Mutating a minibinder against a Microvirga TUDOR domain protein

The target was a hypervirulence associated TUDOR domain-containing protein from Microvirga, or possibly one domain of it. Its site consisted mainly of strands and an adjoining loop.

Target sequence: MAHKFQVGQTVLPAHPRRANPDTYVIVQALPETSHGSQYRIRALSSATECVVGETQIKKVPAEPDHPVKVSRH

The starting minibinder, 78 residues long: MSIKEIVERLYRLAEELDFKNVEIAEGEVEGNLILVFGDGDVYIIFTPKEGIRLLFSFDADDDIKAESERKYREFINQ

Binder strands lay against the target's Leu30 to His35 loop and the neighbouring Gln38 and Arg40, while binder Phe56 and Phe58 made backbone hydrogen bonds with target Val51. Every structure and every effect on binding described here came from computational prediction, not from measurement. Each step mutated the incumbent, meaning the best design so far, and was compared with it.

Step 1 was G27L+I45P+S57E. Binder Gly27 had grazed target Pro31, Ile45 had packed against target Leu30, and Ser57 had brushed target Cys50 and Val51. The variant scored far below the starting design and could not be placed reliably on the target. Proline lacks a backbone NH and may have disrupted its strand, though the other mutations could also have contributed.

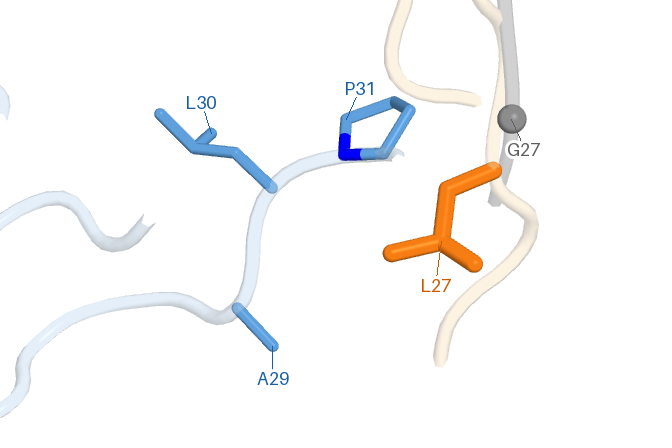
G27L near target Ala29, Leu30 and Pro31, with the old side chain gray, the new one orange and target residues blue. Here and below, any dashes link polar atoms that lie close in one sampled model; only those that persist from model to model count as bonds in the text.

Step 2, G38Q, changed a strand glycine that had no lasting target contact. It was predicted to bind more tightly and became the incumbent. The new glutamine only skimmed target Thr33, His35 and Gln38, but binder Tyr43 now also packed against target Gln38. Replacing a flexible glycine may have steadied the strand.

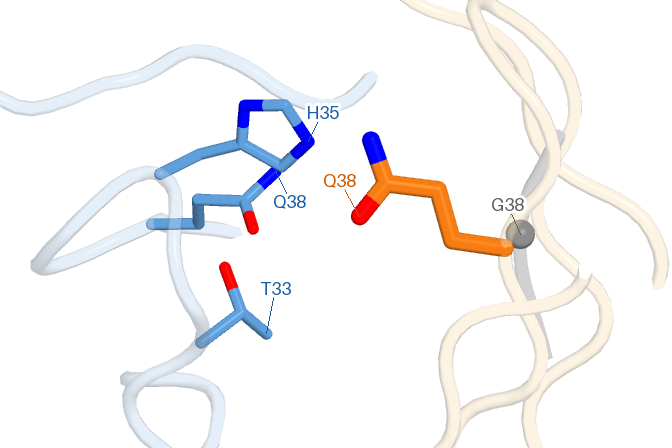
G38Q with target Thr33, His35 and Gln38.

In step 3, I34V shortened a binder residue that rested on target Pro31. This was expected to hurt. Valine still reached the proline, but binder Ala25 and Val36 lost their packing there, and binder Glu23 stopped packing on target Thr33. The extra carbon of isoleucine apparently helped seat the whole loop.

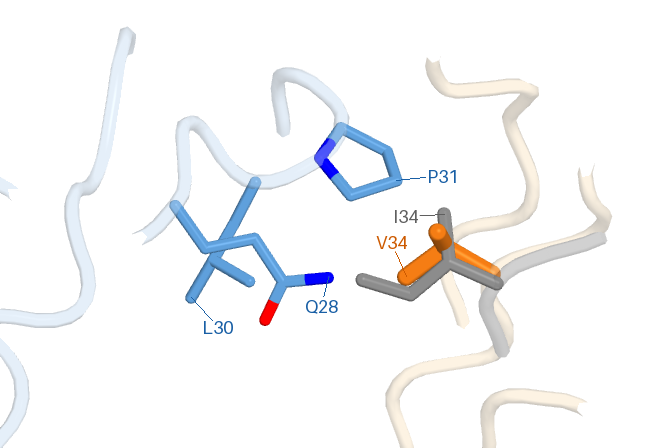
I34V with target Gln28, Leu30 and Pro31.

Step 4 was D59A. Binder Asp59 had formed a salt bridge with target Arg17 at the start, though in the incumbent they hardly met. The mutation was predicted to be deleterious. Alanine made no persistent contact, and binder Phe58 gained packing on target Ile41 but lost its backbone hydrogen bond to Val51. Binder Glu23 also lost its packing on target Thr33. The aspartate may have helped position its own loop.

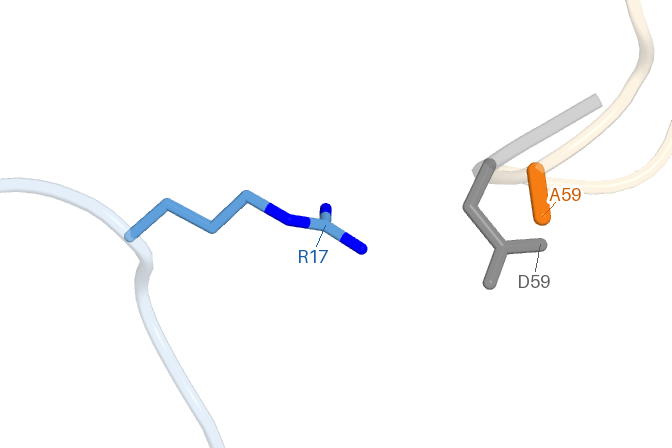
D59A with target Arg17.

Step 5 combined V36Y+E50D+S57V. Binder Val36 had packed on target Pro31, Glu50 had paired with target Arg40, and Ser57 had lain at the edge of target Cys50 and Val51. The design was predicted to bind much more weakly. Tyr36 packed against target Leu30, Pro31 and Thr33 and hydrogen bonded to the latter two, Asp50 kept the salt bridge, and Val57 added nothing. However, binder Ala25 and Glu23 lost contacts with the target loop, so the large ring may have displaced it.

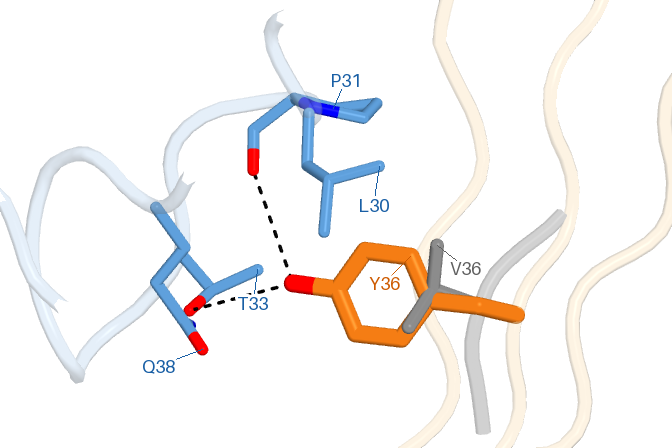
V36Y with target Leu30, Pro31, Thr33 and Gln38.

Step 6, F58K, replaced a binder ring that lay against target Pro13, Tyr24, Cys50 and Val52, beside its backbone bond to Val51. It was predicted to destabilize the complex severely, and no dependable binding mode emerged. A charged amine was probably a poor match for this largely nonpolar patch.

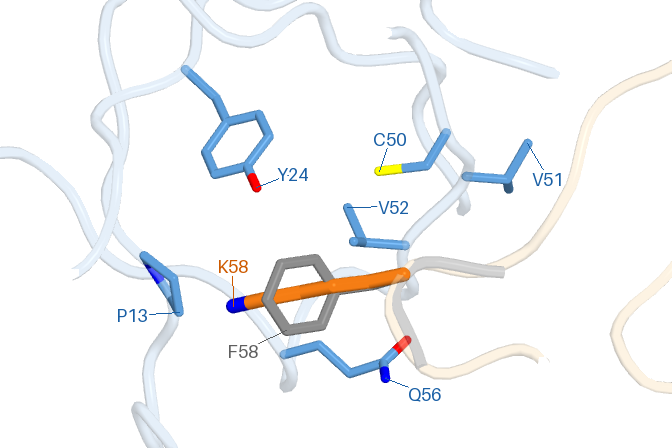
F58K, laid onto the earlier design's pose, with target Pro13, Tyr24, Cys50, Val51, Val52 and Gln56.

Step 7 tried Q38N at the binder glutamine that skimmed target Thr33, His35 and Gln38. The change was predicted to be neutral, and glutamine stayed. Asparagine had no regular target contact, and binder Glu23 lost a hydrogen bond to target His35. This suggested that the earlier gain owed more to replacing glycine than to glutamine's own contacts.

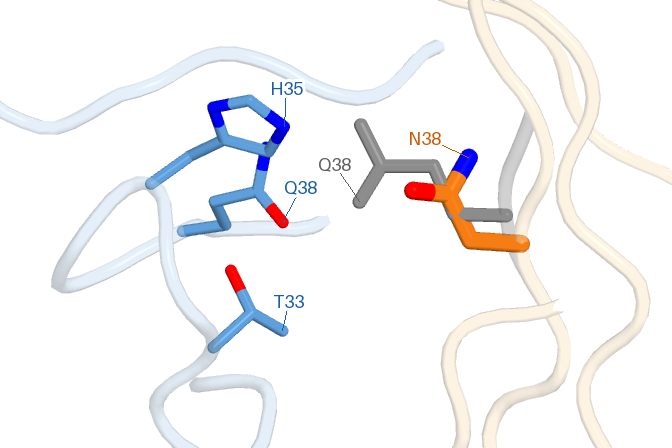
Q38N with target Thr33, His35 and Gln38.

Step 8 was E23D+Y43N+F58M. Binder Glu23 had packed on target Thr33 and hydrogen bonded to Ser34 and His35. Binder Tyr43 had engaged target Gln38 and Val51, and Phe58 had covered the patch around target Tyr24. The variant scored about level with the incumbent and was not kept. Asp23 retained only the Ser34 bonds and Asn43 only the Val51 packing, while Met58 reproduced the phenylalanine's contacts. The patch seemed to accept a nonpolar side chain without a ring.

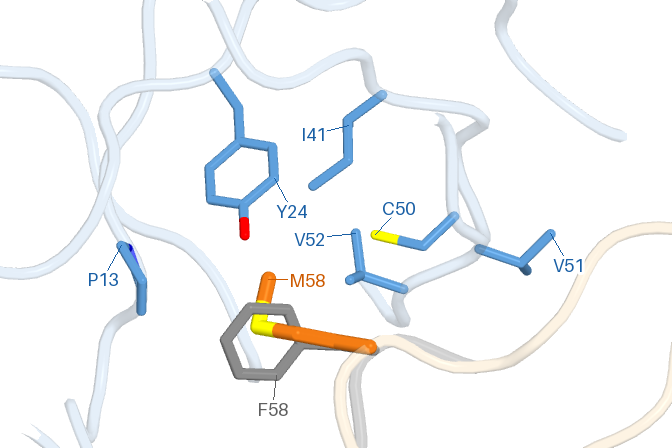
F58M with target Pro13, Tyr24, Ile41, Cys50, Val51 and Val52.

Step 9 brought together Q38E+E50D+S57M. Binder Gln38 and Ser57 had touched the target only lightly, and Glu50 had held target Arg40. This set was expected to hurt badly. Glu38 hydrogen bonded to target His35, Asp50 kept the salt bridge, and Met57 packed on target Val51, while binder Glu23 lost contacts with target Thr33 and His35. The two glutamates may have competed for the histidine, but these contacts hardly explained so large a drop.

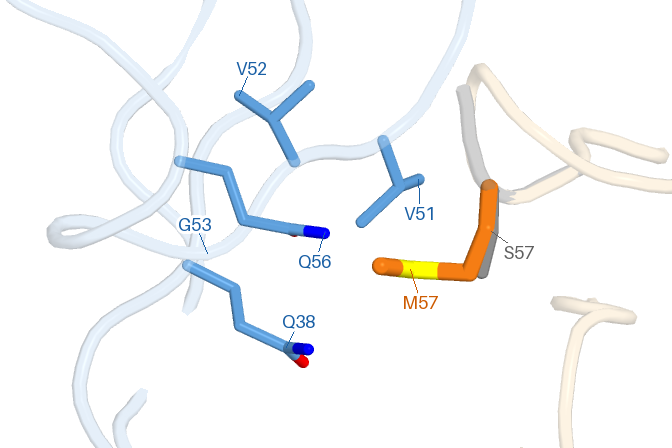
S57M with target Gln38, Val51, Val52, Gly53 and Gln56.

In step 10, A25K+I45R+S57W replaced binder residues that packed on target Pro31, packed on Leu30 and grazed Val51, respectively. Predicted binding was far weaker, with no trustworthy placement of the binder. Long, charged side chains against the nonpolar Leu30 and Pro31 were a plausible cause, as was the bulk of tryptophan.

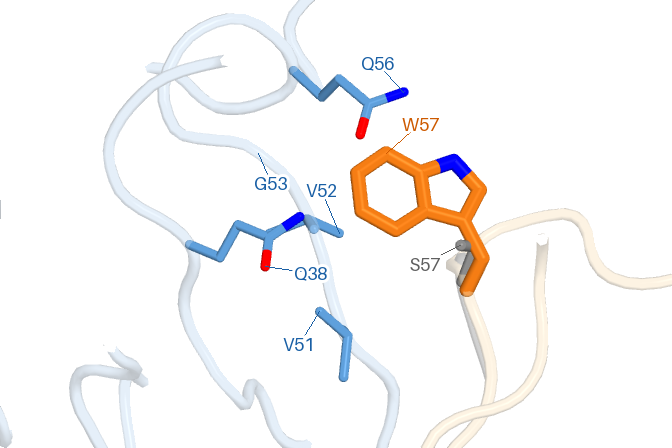
S57W with target Gln38, Val51, Val52, Gly53 and Gln56.

Step 11 was Y43F+L55V+F58Y. Binder Tyr43 had hydrogen bonded to target Gln38 and packed on it and Val51. Binder Leu55 had lain against target Arg40, Glu49 and Val51, and Phe58 against the Tyr24 patch. The combination was predicted to stabilize the complex and became the incumbent. Phe43 gave up the hydrogen bond but reached target Leu30, Val55 traded target Glu49 for Cys50, and Tyr58 kept its predecessor's contacts except Pro13. Binder Glu23 and Gln38 gained packing on target Ser34 and His35, respectively. A closer nonpolar fit, helped by valine's preference for strands, may have been responsible, though no mutation was isolated.

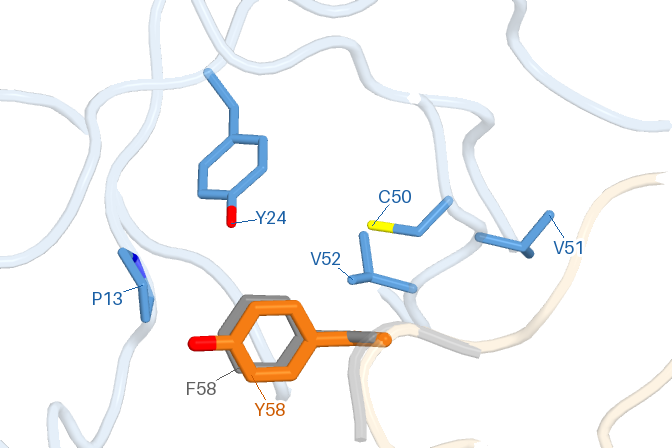
F58Y with target Pro13, Tyr24, Cys50, Val51 and Val52.

Step 12 introduced E23S+I45Q+V55Y. Binder Glu23 had gripped target Thr33 to His35, Ile45 had rested on target Leu30, and Val55 on target Arg40, Cys50 and Val51. The result scored below the incumbent. Ser23 only grazed His35, Gln45 left Leu30 to hydrogen bond with target Gln28, and Tyr55 bonded to Arg40 and packed on it and Glu49. The new polar contacts apparently did not repay the lost loop bonds and nonpolar packing.

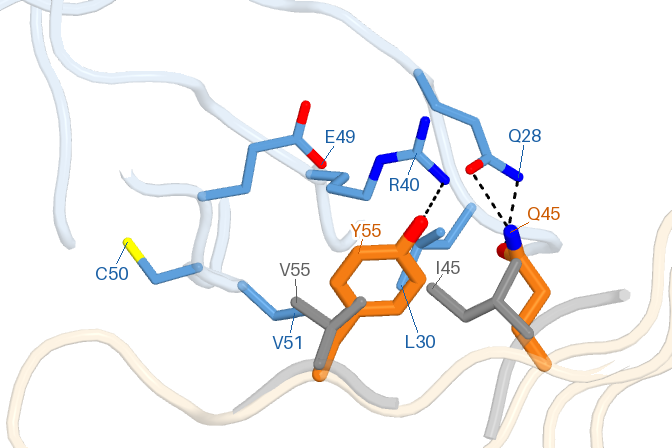
V55Y and I45Q with target Gln28, Leu30, Arg40, Glu49, Cys50 and Val51.

Step 13, T47S, removed a methyl group from a binder strand residue in faint contact with target Gln28. Binding was predicted to weaken. Serine touched Gln28 just as faintly, while binder Ile34 gained packing there and Phe43 lost target Leu30. Threonine favors strands more than serine does and may have kept the sheet better aligned.

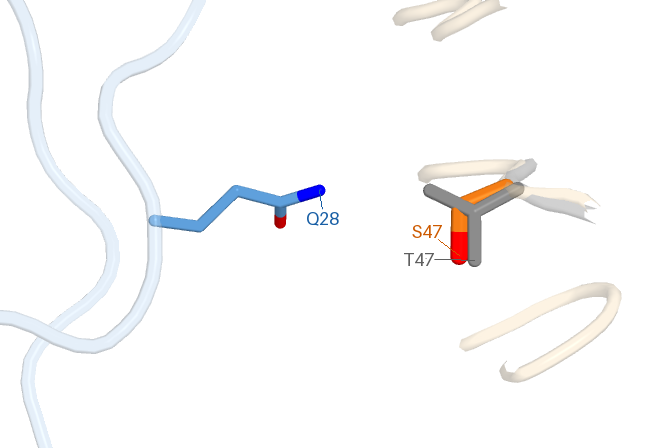
T47S with target Gln28.

Step 14 was E26A, at a binder residue on the fringe of target Pro31. It was expected neither to help nor to hurt and was not adopted. Alanine made the same marginal contact, suggesting that the carboxylate contributed little.

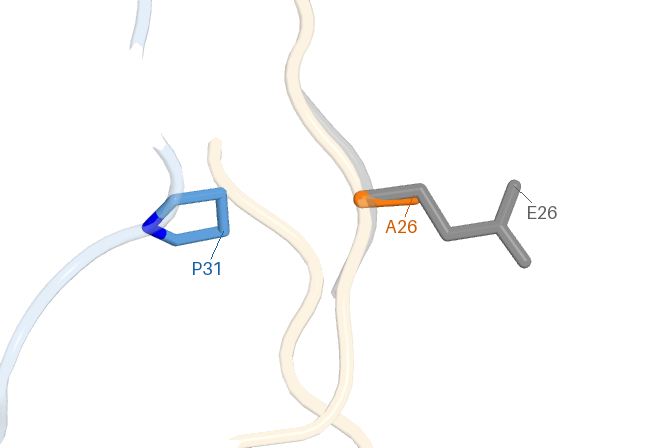
E26A with target Pro31.

Step 15 tested I24V+E26A+V29M. Binder Ile24 had no stable target contact, while Glu26 and Val29 had brushed target Pro31 and Ala29, respectively. The predicted effect was neutral, leaving the incumbent in place. Val24 and Met29 stayed clear of the target and Ala26 remained marginal, so these positions were probably too peripheral to matter much.

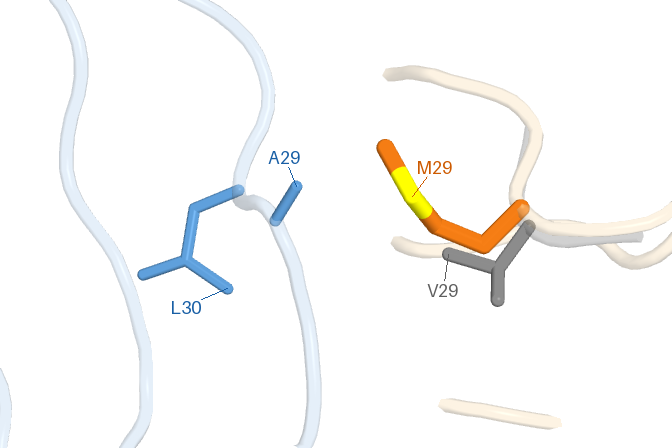
V29M with target Ala29 and Leu30.

Step 16 was A25M+I34V+F56K. Binder Ala25 and Ile34 had both packed on target Pro31, and Phe56 had bonded to target Val51 through its backbone. These mutations were predicted to be strongly deleterious. Met25 reached target Pro31 and Thr33, Val34 stayed on Pro31, and Lys56 kept the backbone bond, but binder Glu23 lost contacts with target Thr33 and Ser34. I34V had already scored poorly alone. Methionine may also have crowded the loop, and losing Phe56 may have weakened the binder's own packing.

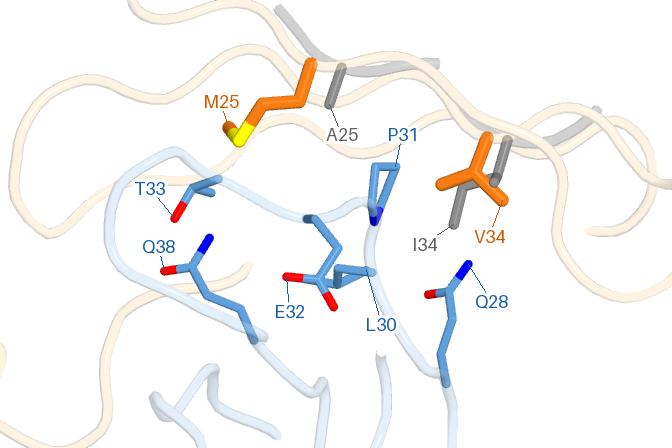
A25M and I34V with target Gln28, Leu30, Pro31, Glu32, Thr33 and Gln38.

In step 17, F43Y+R53K+S57V altered the binder ring lying on target Leu30, Gln38 and Val51, along with residues that just reached target Arg40 and Val51. The variant scored well below the incumbent, a large loss. Tyr43 hydrogen bonded to target Gln38, while Lys53 and Val57 remained marginal. Binder Gln38 lost its own bond to target Gln38 and its packing on His35, perhaps displaced by the hydroxyl. Yet earlier incumbents had tolerated Tyr43, and every variant lacking Ser57 had fared badly, which also made S57V a suspect.

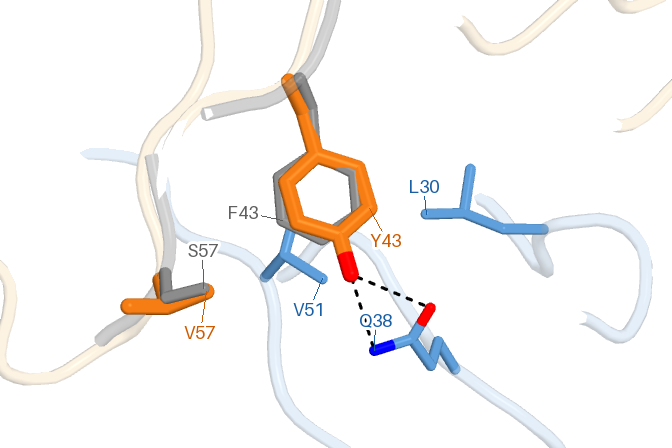
F43Y and S57V with target Leu30, Gln38 and Val51.

Step 18 was A25V+E26R+I34V. Binder Ala25 and Ile34 had packed against target Pro31, which Glu26 had merely grazed. The design was predicted to bind more weakly. Val25 added packing on target Thr33, Arg26 stayed peripheral, and Val34 still met Pro31. The contacts showed no clear cause, though I34V alone had produced a similar decline.

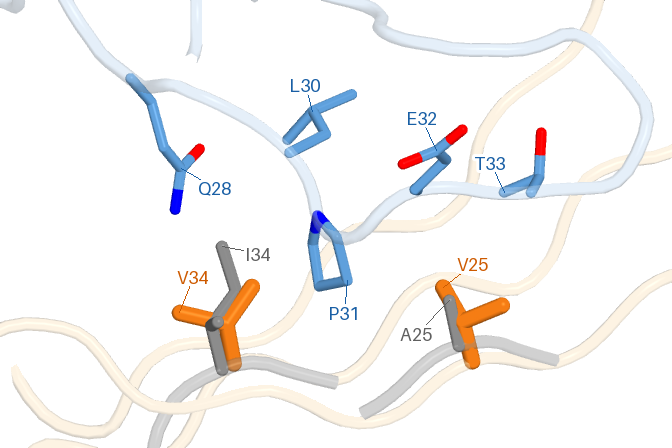
A25V and I34V with target Gln28, Leu30, Pro31, Glu32 and Thr33.

The best design overall came from step 11 and carried G38Q+Y43F+L55V+F58Y. It scored far above the starting design, with a confidently predicted interface.

Its sequence: MSIKEIVERLYRLAEELDFKNVEIAEGEVEGNLILVFQDGDVFIIFTPKEGIRLVFSYDADDDIKAESERKYREFINQ

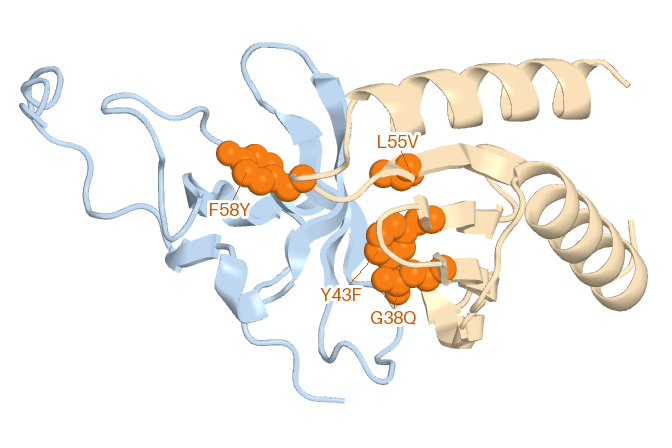
The whole final complex, with the target pale blue, the binder pale orange and side chains that differ from the start as orange spheres.

The predictions favored a compact nonpolar surface against target Leu30 and Pro31, supplied by binder Ala25, Ile34, Val36, Phe43 and Ile45. They also favored backbone pairing of binder positions 56 and 58 with target Val51, with Val55 packed alongside. Position 58 suited a large, uncharged side chain on target Tyr24, Cys50 and Val52: tyrosine, phenylalanine and methionine all appeared acceptable, unlike lysine.

Around this core, the favored design used binder Glu23 to hydrogen bond with target Ser34 and His35, Glu50 to engage target Arg40 and Gln28, and an amide side chain in place of glycine at binder position 38. Binder positions 24, 26 and 29 looked tolerant.

The predictions argued against trimming binder Ile34, Thr47 or Asp59. Less certainly, since these mutations came only in combinations, they disfavored larger residues at binder positions 25, 36 and 57, and proline or polar residues at 45. On this target, added bulk tended to score poorly when it came at the expense of the existing contacts with the Leu30 to His35 loop.